# A minibinder for a bacterial 2'-5' RNA ligase family protein

Target, a bacterial 2'-5' RNA ligase family protein: MDQLSALACQSVMACTLPPHITLYSEPLDGAPDASQEQVIDRLQKLADCRQPVQLWPKAIEATRIYTQSLVLRFNTGARAELFPWFIQLRQRSASDCGYRLDPHLSLLYCQDTLERRQELAQRLPLPEGPLLFHRISAVTHPLTINGPADIAACFTIHTCSLS

Starting binder: PPSPIAAVAERNGGRLRFSIKLSPKHFGYLAKVQRVLLAAELGLDDVDDIDDVDVVDVDDDDDDVVVITIRYKGKPYKVYYYYR

The two are predicted to dock like this:
Amino acid sequence: MDQLSALACQSVMACTLPPHITLYSEPLDGAPDASQEQVIDRLQKLADCRQPVQLWPKAIEATRIYTQSLVLRFNTGARAELFPWFIQLRQRSASDCGYRLDPHLSLLYCQDTLERRQELAQRLPLPEGPLLFHRISAVTHPLTINGPADIAACFTIHTCSLS
Amino acid sequence: PPSPIAAVAERNGGRLRFSIKLSPKHFGYLAKVQRVLLAAELGLDDVDDIDDVDVVDVDDDDDDVVVITIRYKGKPYKVYYYYR
């Protein structure tokens, strides 16, 4: 199975992979009383005192994890830069889910073998300079993401610009 | 009124994700990535084999959707990134 999901689905409009870095994630069943208003408030408070972030790419990696099939990694300062964001979100979480901050940007979700993913990773260009991240979002998605239908079920609750 | 969060939690369980999003100013890089991925899907040895047609179409009529279009031998290949 060599079909790259992003390319294979381009004429059928199935790609739902926003270029992003996850700051924090929590299960909804561990926070049964979370309301949309509370989520929006958490996001707005996060945005209120923060500016767009520049992060410097370091490498492109292939992994065995579907949602991290091909990922862009950043230099060692990226975790330190984003850690205050992660802590603020964790402190206001209704549950302790054990999420660990691991800055990465997924370039492709694919079902291919690790060897094929490694081959693709070697062919992919690294960005020539820093990448700018200028918005934050809260998104709901299925408990597991294993394919395009799960990606299509993602839903953005709210987005804040960083100024 | 029932929120999207309540609907997901009620029906199937799910996760809430907080993310920081890549600026659209970097769409040129995403286009380079998609060219390599297209070449790989088509079995081409080199990204330069795609240079017959290399069109990036950025559709920002909605903050929620970014579209990159790459053309190869007249056939369009579109990748959608949602920025909601």
């Amino acid at each position: 199975m060599d079909q790259l999901s992003a390319l294979a689905c381009q004429s059928v409009m199935a790609c739902t992979l926003p270029p992003h870095i996850t700051l924090y994630s929590e299960p909804l069943d561990g926070a049964p009383d979370a309301s949309q208003e509370q989520v929006i408030d958490r996001l707005q408070k996060l945005a209120d005192c923060r500016q767009p972030v520049q992060l410097w790419p370091k490498a492109i990696e292939a992994t065995r994890i579907y949602t991290q099939s091909l990922v862009l990694r950043f230099n060692t300062g990226a975790r330190a830069e984003l850690f205050p964001w992660f802590i603020q979100l964790r402190q206001r979480s209704a549950s302790d889910c054990g999420y660990r901050l691991d800055p990465h940007l997924s370039l492709l979700y694919c079902q291919d073998t690790l060897e094929r993913r490694q081959e693709l990773a070697q062919r992919l260009p690294l960005p020539e300079g820093p990448l700018l991240f200028h918005r934050i979002s809260a998104v709901t998605h299925p408990l597991t993401i294993n394919g395009p239908a799960d990606i299509a079920a993602c839903f953005t609750i709210h987005t804040c610009s960083l100024s | 009124p029932p929120s999207p969060i309540a609907a997901v939690a009620e029906r199937n369980g799910g996760r809430l994700r907080f993310s920081i999003k890549l600026s659209p100013k970097h769409f040129g890089y995403l286009a380079k990535v998609q060219r390599v991925l297209l070449a790989a899907e088509l079995g081409l040895d080199d990204v330069d084999d795609i240079d017959d047609v290399d069109v990036v179409d950025v559709d920002d009529d909605d903050d929620d959707v970014v579209v990159i279009t790459i053309r190869y031998k007249g056939k369009p290949y579109k990748v959608y990134y949602y920025y909601r």

All structures here are computer models, and every effect on binding is predicted from them rather than measured.

## The first strand and the loop beyond

What does F18L+K21P+H26N do to the starting binder? It is predicted to boost binding, and this variant becomes the reference. In the binder's first strand, L18 keeps the backbone hydrogen bonds to target L23 and Y24 and the packing on L89 and A138, but gives up R42 and L43. P21, lacking an amide hydrogen, loses lysine's backbone pairing with target H134 and R135, and rests against P18 and R135. In the loop, N26 preserves histidine's hydrogen bond to the target L132 backbone. The contacts do not explain the gain, and no single change can take credit.

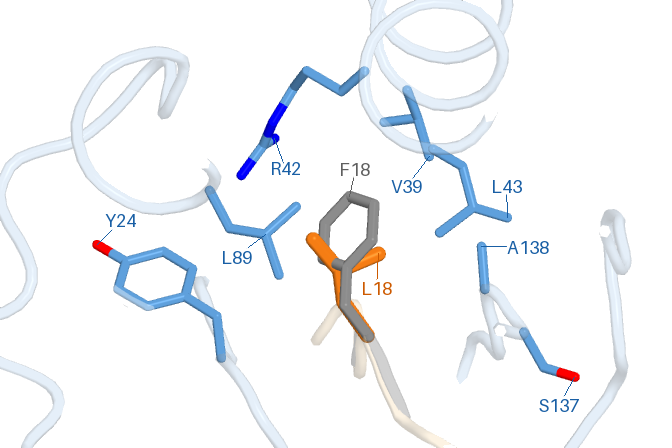
Close-up of F18L among target Y24, R42, L43, L89 and A138, with the old side chain gray, the new one orange and target residues blue. Here and below, any dashes link polar atoms that lie close in one sampled model; the description keeps to bonds found in a majority of the models.

## The fourth strand and second helix

How does P76S fare in the binder's fourth strand? Predicted binding is essentially unchanged. Proline had no lasting contact, while serine hydrogen bonds to target D2. A bond near a chain end may gain little over bonding to water.

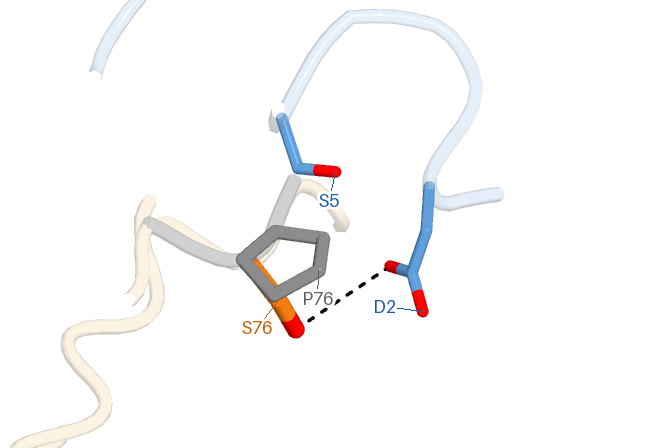
P76S beside target D2 and S5.

What about E41A, in the second helix? Computed binding holds about level. Glutamate lay against target L4 and L7, and alanine retains L4, suggesting that the charge is dispensable.

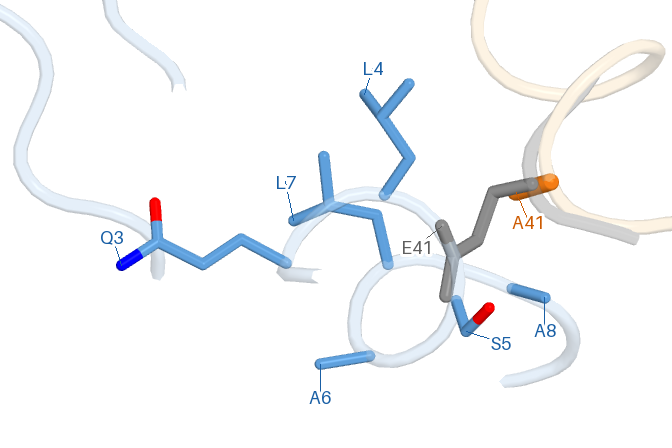
E41A near target L4 and L7.

What comes of P21V+E41R+L42I? Predicted binding hardly moves. V21 restores backbone pairing with target H134 and R135. On the helix, R41 trades the target leucines for a hydrogen bond to Q10, and I42 only grazes L4 and L7. Binder R17 meanwhile loses its hydrogen bond to target H20, so gains and losses may cancel.

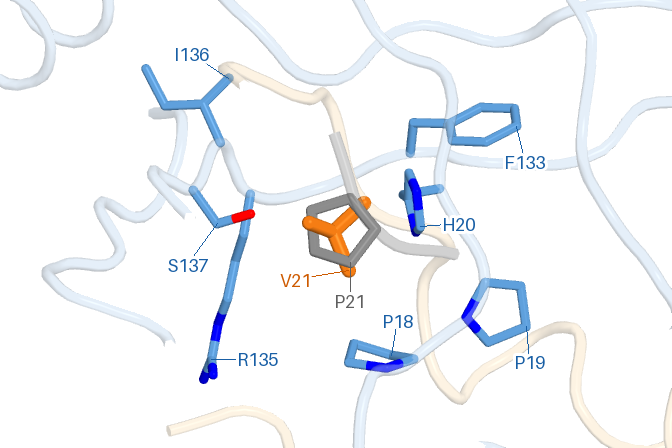
P21V with target P18, H20, R135 and S137.

And A9N+L42Y+D45S, spanning both helices and a loop? Computed binding stays much the same. N9 sits more closely on target L28 than alanine did, Y42 finds no regular partner, and S45 skims target R123 as aspartate did. These positions seem peripheral.

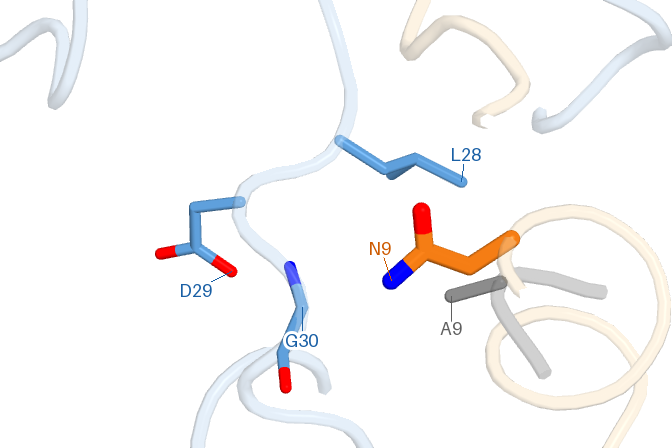
A9N beside target L28, D29 and G30.

## The N-terminal region and first strand

Does P2L matter, at the binder's N-terminus? Predicted binding is about the same. Neither residue holds a contact with the target, so leucine's hydrophobic surface has nothing to cover.

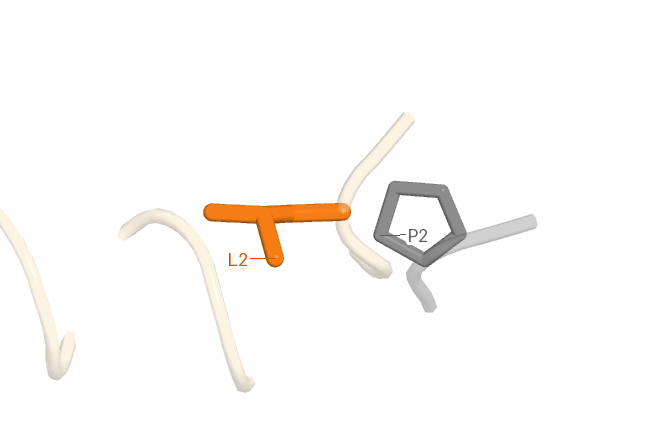
P2L, with no target residue near enough to be drawn.

What happens with I5N+G14H+A40Q? Computed binding shows no clear change. Polar N5 abandons isoleucine's first-helix packing on target Q36 and I157. At the start of the strand, H14 keeps the backbone pairing with target L28 and adds packing on L28, H141 and P142, perhaps compensating. Q40 leans on target R123, replacing alanine's backbone hydrogen bond to R116.

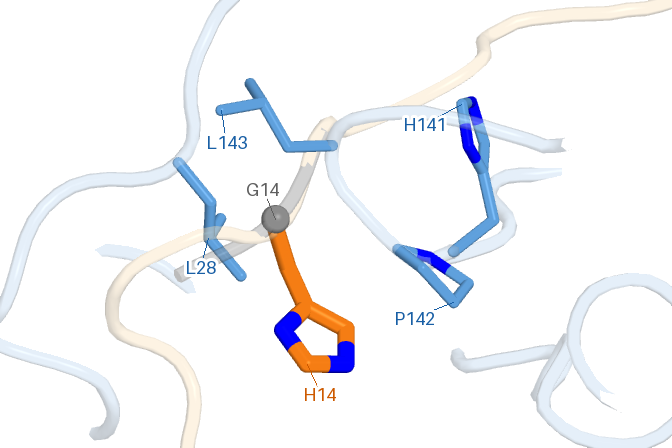
G14H among target L28, H141, P142 and L143.

How does A6L+G14A+K32S compare? Predicted binding remains close to the reference. L6 brushes target G30 to P32, and A14 adds packing on target L28 while still pairing with it. S32 forfeits the second helix's salt bridge to target E128, which therefore looks nonessential.

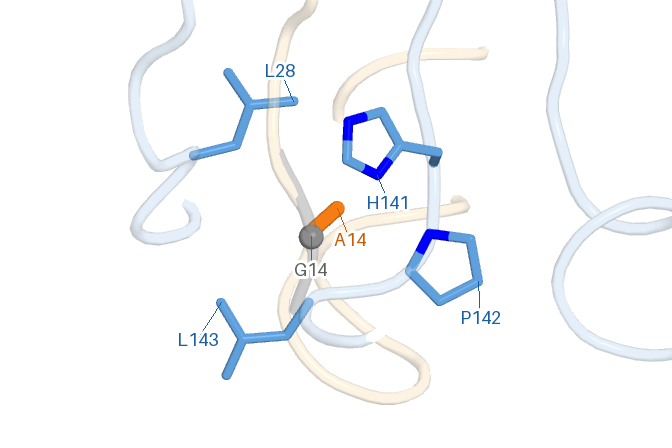
G14A next to target L28, H141 and P142.

What does L18M do in the strand? It leaves predicted binding roughly unchanged. Flexible methionine keeps leucine's contacts and reaches target R42, as phenylalanine once did. Either aliphatic side chain appears to suit this mostly hydrophobic site.

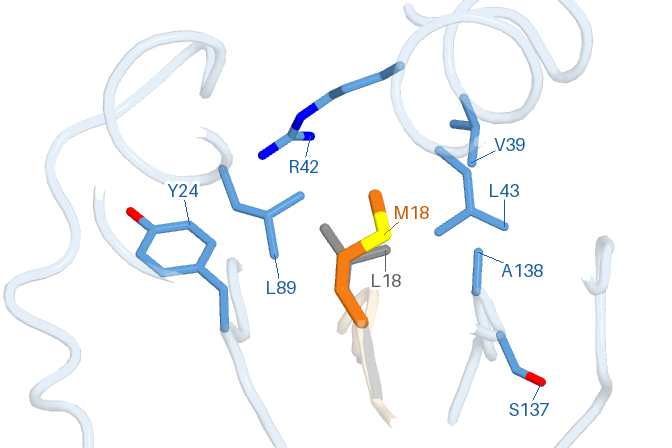
L18M among target Y24, R42, L89 and A138.

## Position 41 and other sites

What is the effect of E41Q? Computed binding is virtually unchanged. Neutral glutamine lets go of target L4 and L7, suggesting that this packing contributes little.

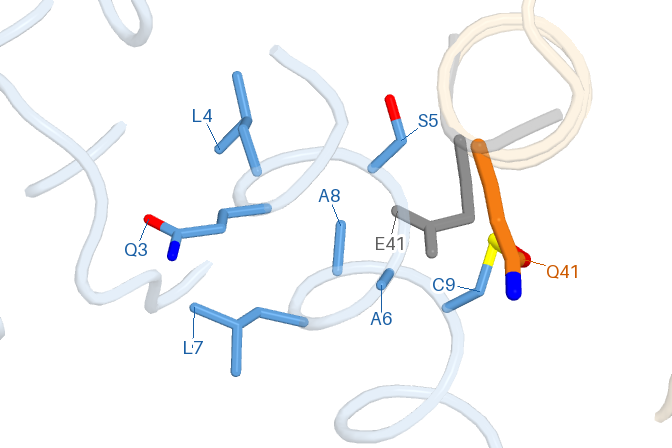
E41Q near target L4, L7 and A8.

And the shorter acid, E41D? Predicted binding is likewise about level. Aspartate touches target L7 but not L4, so reach seems no more important than charge. The reference keeps E41.

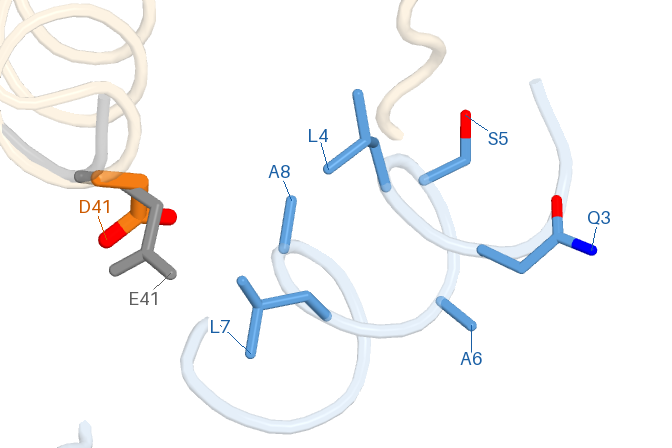
E41D facing target L4 and L7.

Where does S3N+E41L+Y82L lead? Computed binding goes down sharply. The binder shifts on the target. N3 loosens serine's contact with target Q36, L41 retains only L7, and L82 skims target P18, where tyrosine skimmed T16 and P18. These small differences hardly explain the drop. Given the tolerance seen at position 41, losing the fourth strand's tyrosine is a plausible but unproven cause.

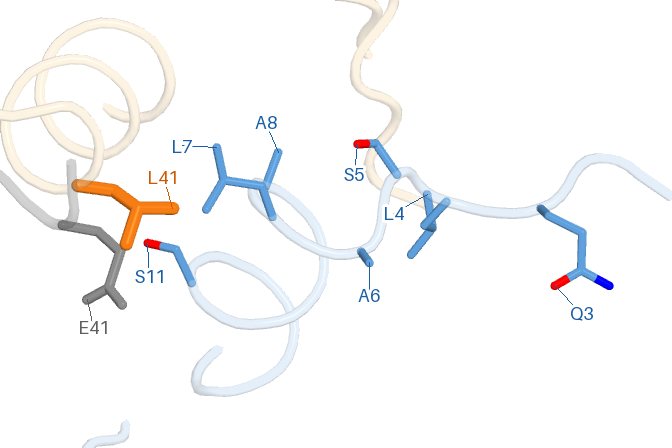
E41L with target L4, L7 and S11.

What follows from L16R+E41V+Y82M? Predicted binding is greatly reduced. The model cannot place this binder reliably, so its new contacts are unknown. Binder L16 had paired with target E26 and packed on E26 and V39, a setting that may reject a charge. Y82 is also replaced again, and valine is poor at forming helices, so blame cannot be assigned.

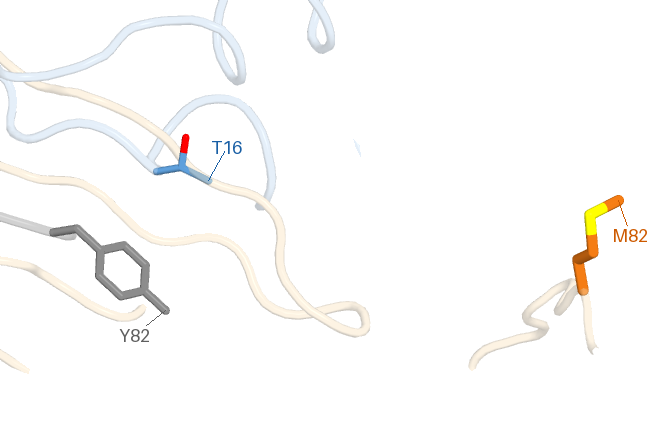
Y82M near target T16, with the variant laid onto the earlier design's pose.

## Along the first strand

What does R17L do? It is predicted to boost binding, and the variant becomes the new reference. Leucine loses arginine's hydrogen bond to target H20 but keeps the packing on H20, T22 and V139 and the backbone pairing with V139. Elsewhere, binder I20 gains contact with target W85, and binder L37 with target L4 and L120. The site probably used mainly arginine's hydrocarbon stem, which leucine mimics without the cost of partly burying a charge.

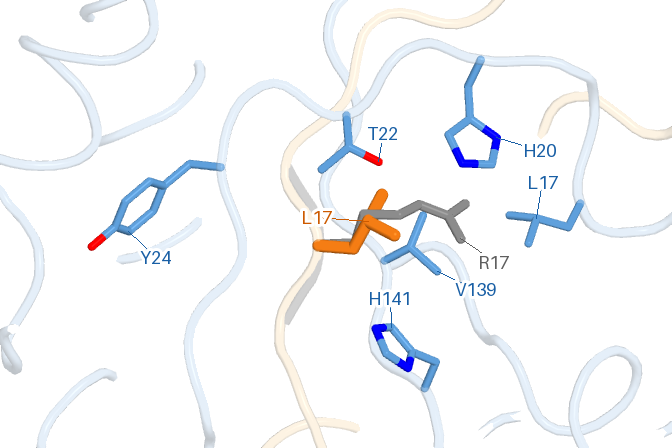
R17L against target H20, T22 and V139.

How does G14W+N26M+D64W fare? Computed binding goes down steeply. The binder moves, and W14 pairs with target E26, whereas glycine paired with L28, suggesting that the strand has slipped. M26 drops the hydrogen bond to target L132 and packs on P19, while W64, in the third strand, loses the salt bridge to target R135. The first helix also releases target V39, F155 and I157. Since position 14 accepted alanine and histidine, tryptophan may be too large, though the other changes could be responsible.

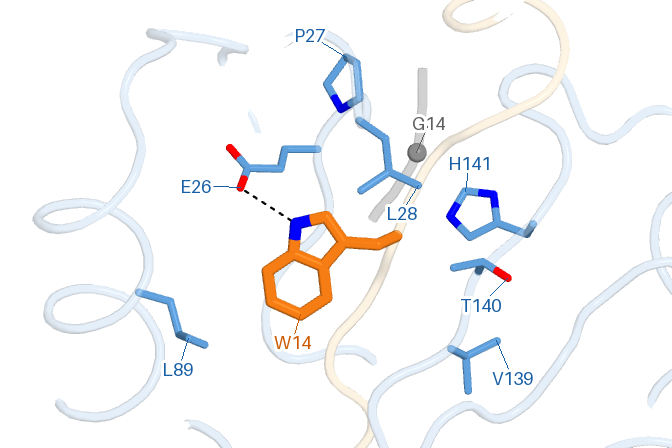
G14W near target E26, L28 and T140, with the old binder laid onto the new pose.

What about R15Y+S19I+Y29R? This variant is predicted to diminish binding greatly. Y15 keeps arginine's packing but loses its hydrogen bonds to target S25. I19 extends serine's contacts to target T22 and V139. On the second helix, R29 leaves tyrosine's seat on target P125, L126 and P127 for P130 and L131. Losing the polar anchor or the ring's fit against prolines could be costly, but neither is tested alone.

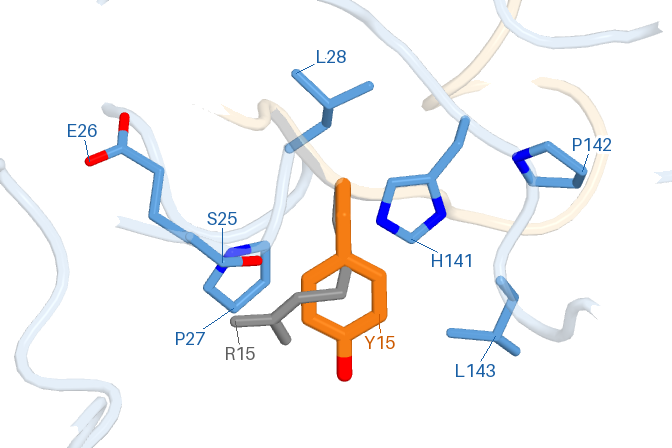
R15Y among target S25, E26, P27, H141 and L143.

## The ends of the binder chain

What does S3P bring? Predicted binding is nearly unchanged. Serine only grazed target Q36, while proline settles on target F155, joined by binder P2. Binder P4 loses that same ring, so the contact seems merely handed over.

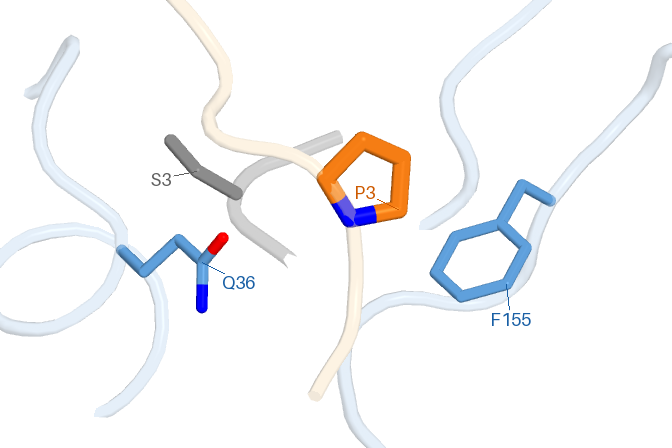
S3P with target Q36 and F155.

And Y83H, in the fourth strand? Predicted binding is reduced. Both rings pack on target P18, but binder N26, L37 and L38 lose packing on target L132, L4 and A8, respectively. Smaller, more polar histidine may support the binder's seating less well, although the local contact does not show why.

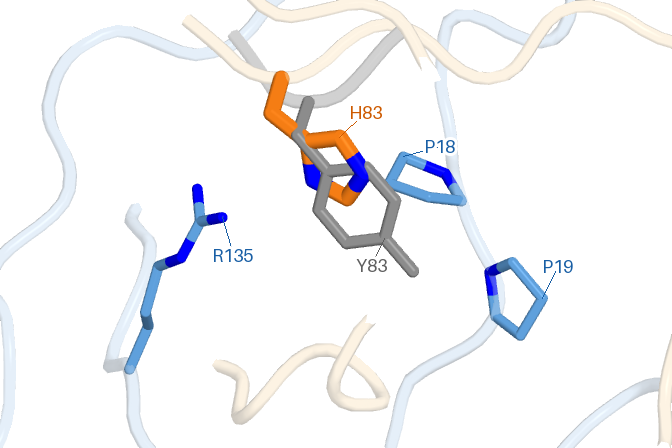
Y83H beside target P18, P19 and R135.

## The interface as a whole

The best design carries F18L+K21P+H26N and R17L, and is predicted to bind better than the start, with a confidently modelled interface.

Its sequence: PPSPIAAVAERNGGRLLLSIPLSPKNFGYLAKVQRVLLAAELGLDDVDDIDDVDVVDVDDDDDDVVVITIRYKGKPYKVYYYYR

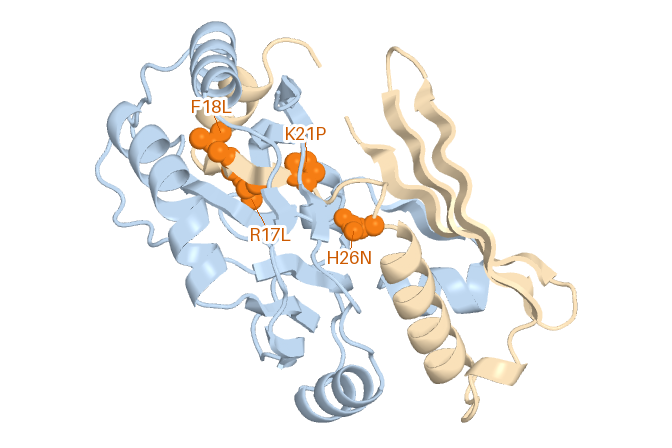
The final complex, with the target pale blue, the binder pale orange and side chains that differ from the start as orange spheres.

The predictions favor a binder that pairs its strands with the target's. Binder residues 14 to 23 run between target P19 to L28 and L132 to H141, while binder 78 to 82 pair with target S11 to C15. The first strand is best served by hydrophobic side chains at 16, 17, 18, 20 and 22, with the clearest evidence for leucine over arginine at 17. Leucine or methionine suits 18.

Around this core, the models favor keeping hydrogen bonds from binder R15 and N26, the D64 salt bridge, and tyrosines at 29, 82 and 83, though only 83 was tested alone. Binder V33, V36, L37 and L38, never varied, supply hydrophobic packing from the second helix. Positions 2, 3, 41, 42 and 76 offered little to gain.

The predictions argue against histidine at 83 and, less certainly, against tryptophan at 14, arginine at 16 and aliphatic replacements at 82. An extra hydrogen bond or contact at the edge is not by itself a reason to expect tighter binding.